# Tuning a nanobody against an ABM domain protein

The target is an ABM domain-containing protein from Bacillota, and the sequence here may be just one domain of it. The nanobody's site spans a helical surface, the neighbouring strands and a few loop residues, mixing hydrophobic side chains with polar amides.

Target sequence: MAIRKEKFTMIKVAAQNNIKADKIDEFIAIAKNLVAETRKYDAGCVRYELLQDVKNPQLLTMLEEWDDQEALNNHLLSQHFKDAMATFAGYLEKPGEINLYKTLA

Starting nanobody: EVQLVESGGGLVQPGRSLTLSCAASGFTFRYYTMGWYRQAPGKQRELVAAITNHGATYADSVKGRFTISRDNAKNSIYLQMNSLRPEDTALYYCAASLDFDFEDPEYWGQGTQVTVSS

Co-folded model of the target and the binder:
């Protein structure tokens, strides 16, 4: 009997945020701190980048890559992530999409 | 503190409809797979329906009769239950998981009773 040893490797995340026009600068400042804390403290973080849409400055996306689902889950449960999300709640114009991907090529 | 609060259960006659609601708090809702399980007396808890941001899955016994939906703005999911049968009688639980396969959810509500009887 072959035991399946498949660990889900490399999870990519695109977390879209729709930010109120008058809160863009505040969001970016908090998100930059989240980026720094995530890169410094969250084991398994391969990439964590804040992106802004070139045509719509209110669309800001966190582009992320994690070693596996456990690393992502630990990040989502961290205090620095929870604190950022609590602050961001007042900045959101509407819910944004979050998409999780595995890499095929 | 994570909370999942179900509502909408009750006593109904066969062939009628109910809508269950589950309001969530205490976690970042859009990251979670959400769903409904049910447990009838003397039986194991079974999956009824699950929903991600991209689609829904259903147990074979409810396909075509039940519809799960999700409203991220209200941190809520719903279960529309049509053409109810006595075998749908159960305690219905809202559940939430970070895991894609939704087989062992981390968070559970207290349940809402659905009873289908003449």
């Amino acid at each position: 009997m072959a035991i399946r040893k498949e660990k889900f490797t490399m999870i990519k995340v695109a977390a879209q945020n729709n930010i109120k026009a008058d809160k863009i600068d505040e969001f970016i400042a908090i998100a930059k701190n989240l980026v720094a804390e995530t890169r410094k403290y969250d084991a398994g973080c391969v990439r964590y980048e804040l992106l802004q849409d070139v045509k719509n400055p209110q669309l800001l996306t966190m582009l992320e890559e994690w070693d596996d689902q456990e690393a992502l889950n630990n990040h989502l449960l961290s205090q620095h992530f929870k604190d950022a999300m609590a602050t961001f709640a007042g900045y959101l114009e509407k819910p944004g999409e979050i998409n999780l991907y595995k890499t095929l090529a | 503190e994570v909370q999942l609060v179900e509502s909408g259960g009750g006593l109904v006659q066969p062939g009628r409809s109910l809508t269950l609601s589950c309001a969530a708090s205490g976690f970042t809702f859009r990251y979670y797979t959400m769903g409904w399980y049910r447990q009838a007396p003397g039986k194991q808890r079974e999956l009824v329906a699950a929903i991600t941001n991209h689609g829904a899955t259903y147990a074979d016994s409810v396909k075509g009769r039940f519809t799960i939906s999700r409203d991220n703005a209200k941190n809520s999911i719903y279960l529309q239950m049509n053409s109810l049968r006595p075998e749908d009688t159960a305690l219905y639980y809202c559940a939430a998981s970070l895991d894609f396969d939704f087989e062992d959810p981390e968070y559970w509500g207290q349940g809402t009773q659905v009873t289908v009887s003449s």

All structures are computed, and every change in binding comes from how a structure predictor rates that variant's interface, with nothing measured. Numbering runs sequentially along each chain and follows no antibody scheme. Each step mutates the reference, meaning the best design so far, and is compared with it.

## CDR1 between the target's strands and helices

Step 1 is R30Y. The binder's R30 hydrogen-bonds to target N17 and the backbones of Q16 and G96, and rests against target I98. Predicted affinity falls sharply, and the variant has no reliable pose. A rigid ring probably cannot reproduce the reach and multiple donors that arginine uses in this starting arrangement.

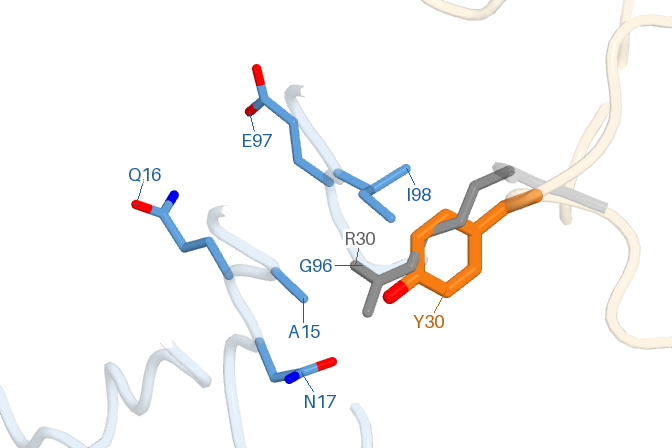
R30Y near target Q16, N17, G96 and I98, with the old side chain gray, the new one orange and target residues blue. The close-ups each come from a single predicted structure, whose polar contacts are dashed; some don't hold up in repeat predictions, and the text doesn't count them.

Step 2, R30G+Y31K, changes that arginine along with its neighbour Y31, which lies against target L76, F81 and I98. The pair scores far below the reference and cannot be placed with confidence. Glycine removes a side chain and lysine brings charge to a hydrophobic patch, so either could be responsible.

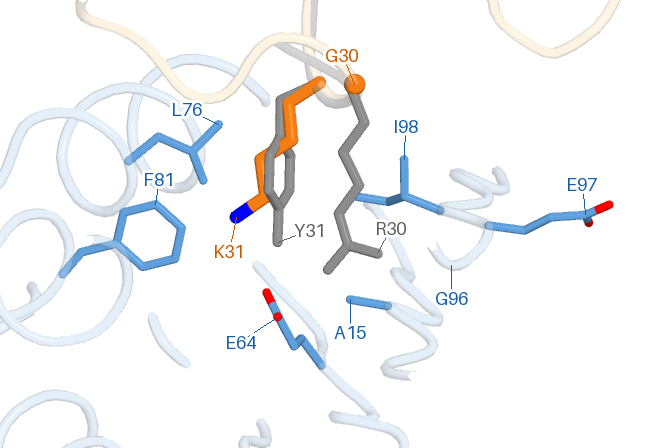
R30G+Y31K laid onto the earlier pose, with target L76, F81, G96 and I98.

## The CDR2 and CDR3 contacts

Step 3 is N53W+F100Y. In CDR2, N53 only grazes target I98, while F100 in CDR3 meets target F8, Q69 and L100. The combination is predicted to diminish binding. No dependable pose emerges, and although both mutations add bulk, their effects cannot be separated.

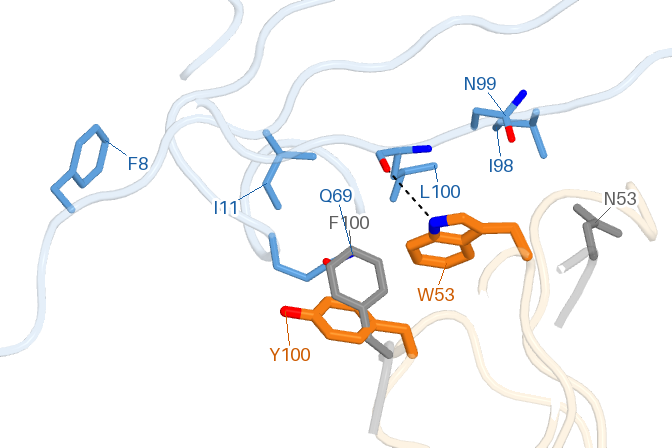
N53W+F100Y beside target F8, Q69, I98 and L100.

Step 4 tries L98K+F100Y, changing the same phenylalanine together with binder L98. That leucine touches target N73 and L76, and its backbone hydrogen-bonds to target Q69. Predicted affinity falls, and the new contacts are uncertain. Both mutations make a hydrophobic contact more polar, which may be the cost.

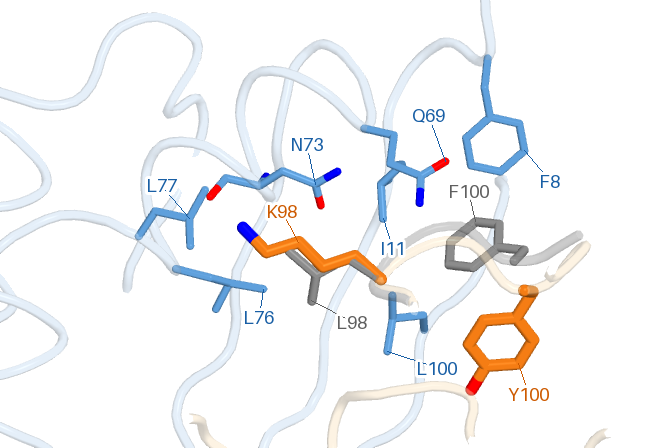
L98K+F100Y laid onto the earlier pose, with target F8, Q69, N73, L76 and L100.

Step 5, F100T, changes only the ring that meets target F8, Q69 and L100. It scores far below the reference, with no convincing placement. Threonine is probably too short and polar to cover the surface that phenylalanine spans.

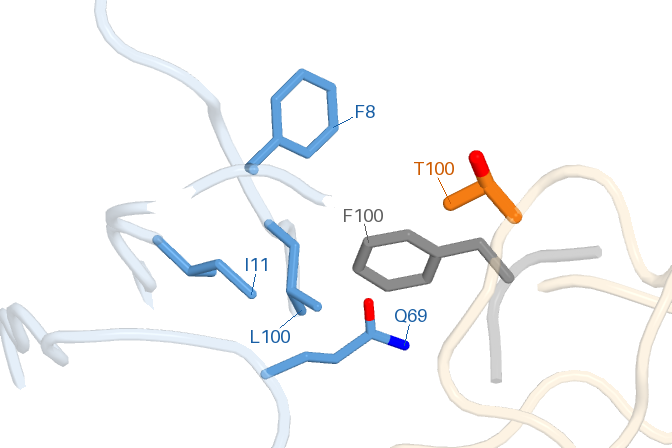
F100T with target F8, I11, Q69 and L100.

## Polar contacts along the strands

Step 6 is R30D, at the arginine that bonds to target Q16, N17 and G96. Predicted affinity drops steeply, and the pose is unresolved. Aspartate is short and cannot donate hydrogen bonds to backbone carbonyls, which likely makes it a poor substitute here.

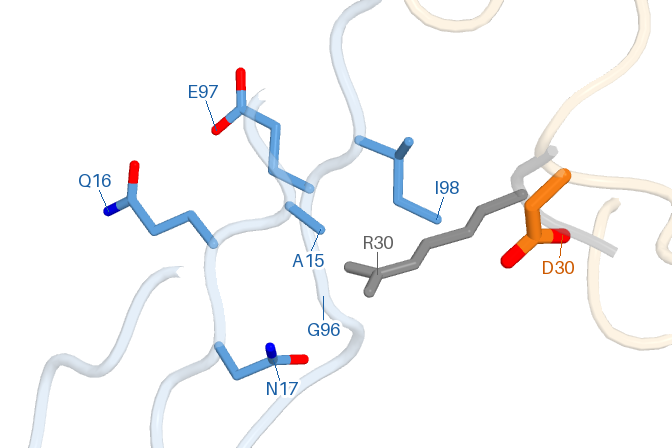
R30D beside target Q16, N17, G96 and I98.

Step 7 makes two CDR2 mutations, H54K+T57S. H54 hydrogen-bonds to target N99, whereas T57 has no lasting contact. The variant scores below the reference and yields no trustworthy pose. Losing the histidine's bond is the simplest explanation, though an effect of T57S on the loop remains possible.

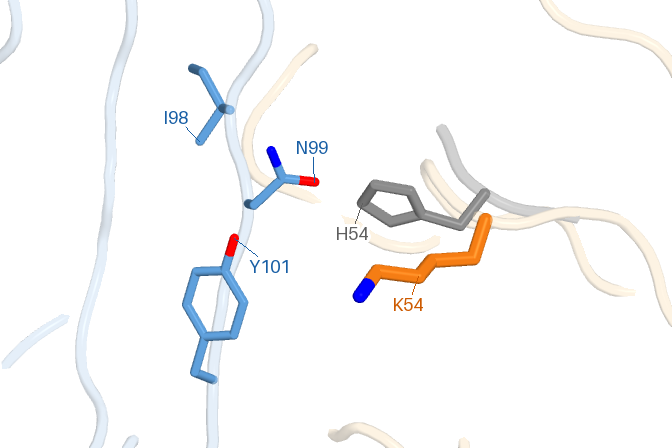
H54K with target I98, N99 and Y101.

## The helical patch around target L76 and F81

Step 8, L98A, trims the binder leucine lying against target N73 and L76. It is predicted to diminish binding greatly, and the complex is poorly defined. Alanine could still make the backbone bond to target Q69, so the leucine's hydrophobic bulk is probably what matters.

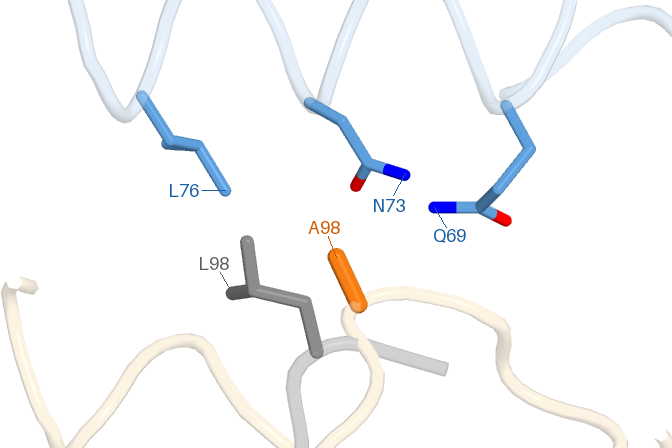
L98A next to target Q69, N73 and L76.

Step 9 is Y31T, replacing the ring that spans target L76, F81 and I98. Predicted affinity falls a long way, leaving no firm pose to inspect. A small branched side chain presumably cannot bridge the helical and strand surfaces as tyrosine does.

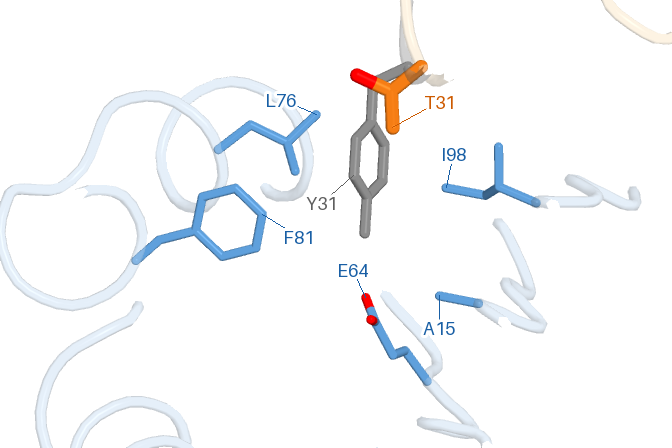
Y31T laid onto the earlier pose, with target L76, F81 and I98.

Step 10 applies T28A to the reference, which is still the starting design. T28 in CDR1 just brushes target F81 and M85. Predicted affinity rises, and this variant becomes the reference.

A28 now sits against target L76 and F81, and the nanobody shifts. Binder Y32 gains a hydrogen bond to target N73 and contact with L76, while binder N53 bonds to the backbone of target I98. In exchange, R30 gives up its bonds to target Q16 and N17, and framework A73 leaves target P95. A small nonpolar side chain plausibly lets CDR1 settle closer to the helical patch.

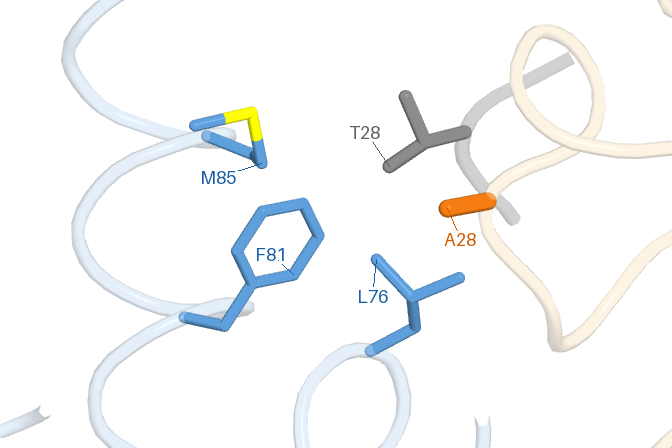
T28A with target L76, F81 and M85.

## CDR3 and CDR1 across the site

Step 11, E103D, shortens the CDR3 glutamate that forms a salt bridge with target K5. Predicted affinity is essentially unchanged, so the reference stays. D103 has no steady partner on the target, suggesting that the bridge contributes little, as is common for charge pairs exposed to water.

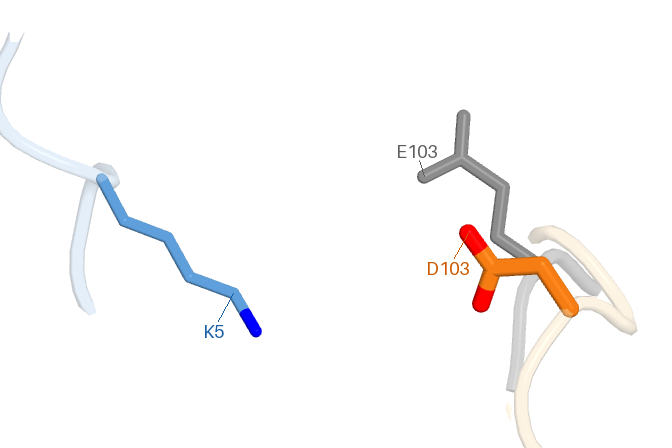
E103D and target K5.

Step 12 is A28G, removing the methyl group that touches target L76 and F81. The variant scores far below the reference and has no settled pose. Glycine offers less hydrophobic surface and may also loosen the loop. With alanine ahead of both threonine and glycine, this position seems to need a small but real nonpolar contact.

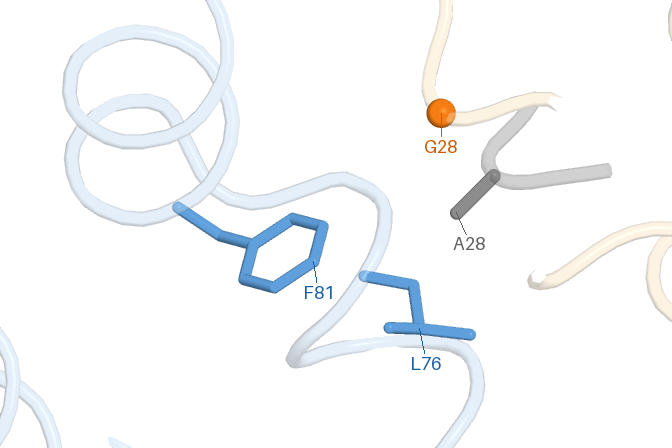
A28G beside target L76 and F81.

Step 13 tests F100Y alone. In the current reference, binder F100 lies against target I11, L100, Y101 and K102. The added hydroxyl is predicted to diminish binding severely. It may crowd the site or be buried without a partner, but the pose is too uncertain to tell.

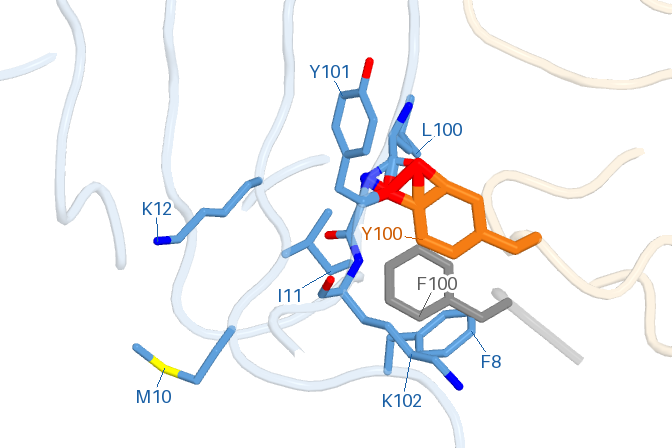
F100Y among target I11, L100, Y101 and K102.

Step 14 is R30Q+E106L. By now R30 bonds only to the backbone of target G96 and leans on I98, while E106 in CDR3 scarcely reaches target Q69. Together the mutations are predicted to boost binding greatly, and both join T28A in the reference.

Q30 keeps the contact with target I98 without the hydrogen bond, and L106 lies against target Q69 and N73. Binder S97 and the backbone of D104 gain hydrogen bonds to target Q69, although A28 loses touch with target L76. Replacing a charge with leucine may help CDR3 close onto the helix. The new contacts cluster there, but neither mutation is tested alone, so the gain belongs to the pair.

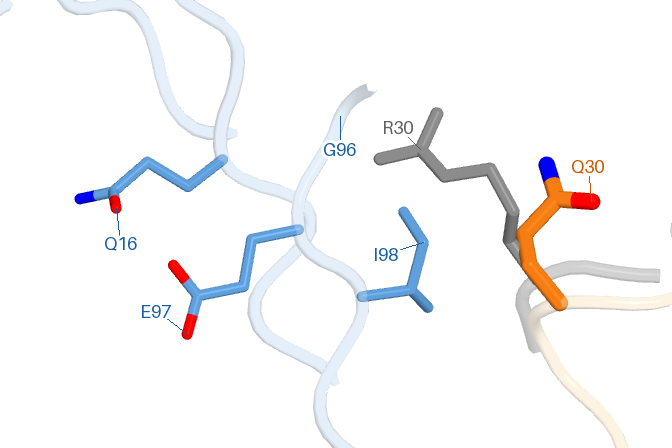
R30Q with target Q16, G96, E97 and I98.

## The CDR2 loop and the aromatic contacts

Step 15, G55S, adds a side chain at a CDR2 position with no consistent target contact. It scores below the reference. Serine makes no steady contact either, yet the nanobody moves. Binder L98 and L106 reach target L77 and F100 reaches target Q69, while Y32 loses target N73 and L76, and S97 loses its bond to target Q69. The effect looks indirect, perhaps because glycine permits a loop shape that serine disfavors.

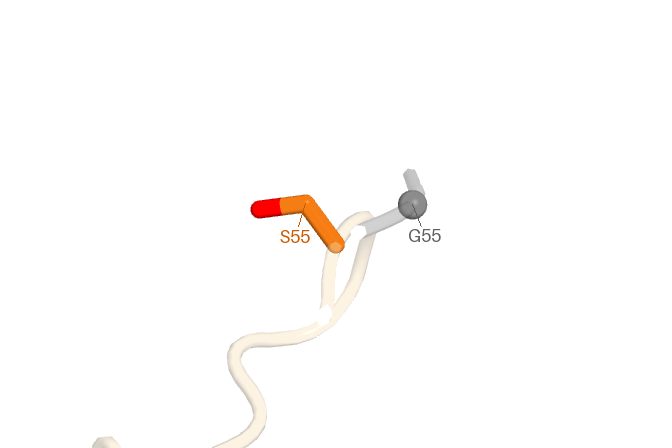
G55S, with no target residue close enough to be drawn.

Step 16 is Y31V+Y107M. Y31 covers target L76, F81 and I98, and Y107 in CDR3 both touches and hydrogen-bonds to target N73. Predicted affinity falls.

V31 contacts target I98 and L100, leaving the helical patch, and M107 only skims target N73. Binder V2 picks up target L77, but Q30 and N53 lose target I98, and H54 loses its bond to target N99. Both tyrosines appear useful, though their shares of the loss are unknown.

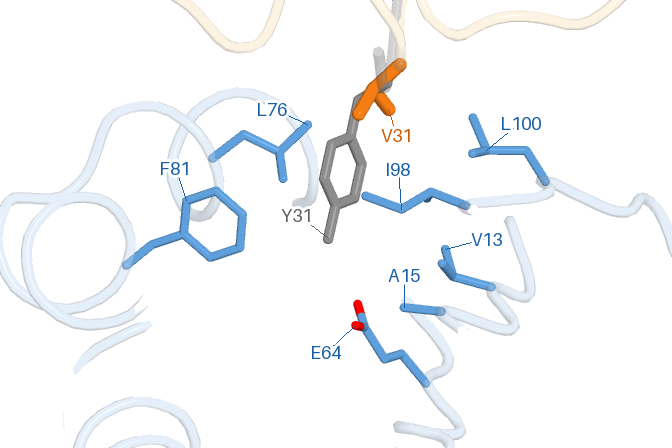
Y31V with target L76, F81, I98 and L100.

Step 17, Y31F, removes just the hydroxyl from the ring lying on target L76, F81 and I98. The variant scores far below the reference.

F31 touches the same residues, but the pose shifts. Binder F100 gains target F8 and Q69, and L106 gains target L77. Meanwhile Y32 parts from target N73 and L76, and S97 from target Q69, the same losses seen with G55S. The hydroxyl may help set the orientation, but it has no identified hydrogen bond to the target, so the contacts do not explain the size of the drop.

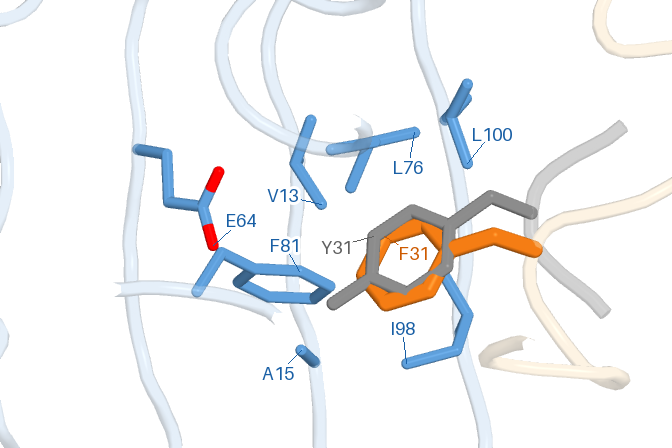
Y31F among target E64, L76, F81 and I98.

## What the interface asks of a binder

The best design is T28A+R30Q+E106L. Its predicted affinity is far above that of the start, and its interface is modelled with moderate confidence.

Final nanobody: EVQLVESGGGLVQPGRSLTLSCAASGFAFQYYTMGWYRQAPGKQRELVAAITNHGATYADSVKGRFTISRDNAKNSIYLQMNSLRPEDTALYYCAASLDFDFEDPLYWGQGTQVTVSS

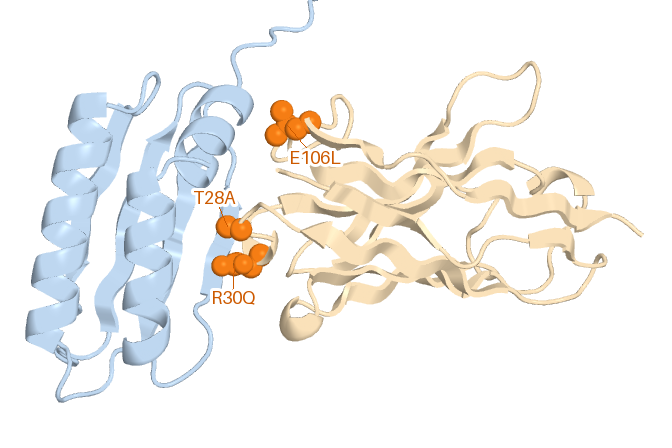
The whole final complex, with the target pale blue, the binder pale orange and side chains that differ from the start as orange spheres.

The predictions favor closely fitted hydrophobic anchors: binder Y31 across target L76, F81 and I98, binder L98 against the helix, and binder F100 on the strand surface around target I11 and L100. Alanine suits binder position 28, beside target F81. Glutamine at 30 and leucine at 106 are favored as a pair.

Around these anchors, the best model engages the target's amides. Binder Y32 and Y107 hydrogen-bond to target N73, S97 and the CDR3 backbone to target Q69, and H54 to target N99. Glycine is preferred to serine at binder position 55, while the salt bridge to target K5 appears dispensable.

The predictions argue against shrinking the anchors, putting glycine at 28 or, at least in the starting pose, placing tyrosine or aspartate at 30. Even conservative aromatic swaps deserve caution, since removing the hydroxyl at binder position 31 or adding one at 100 sharply lowers predicted affinity.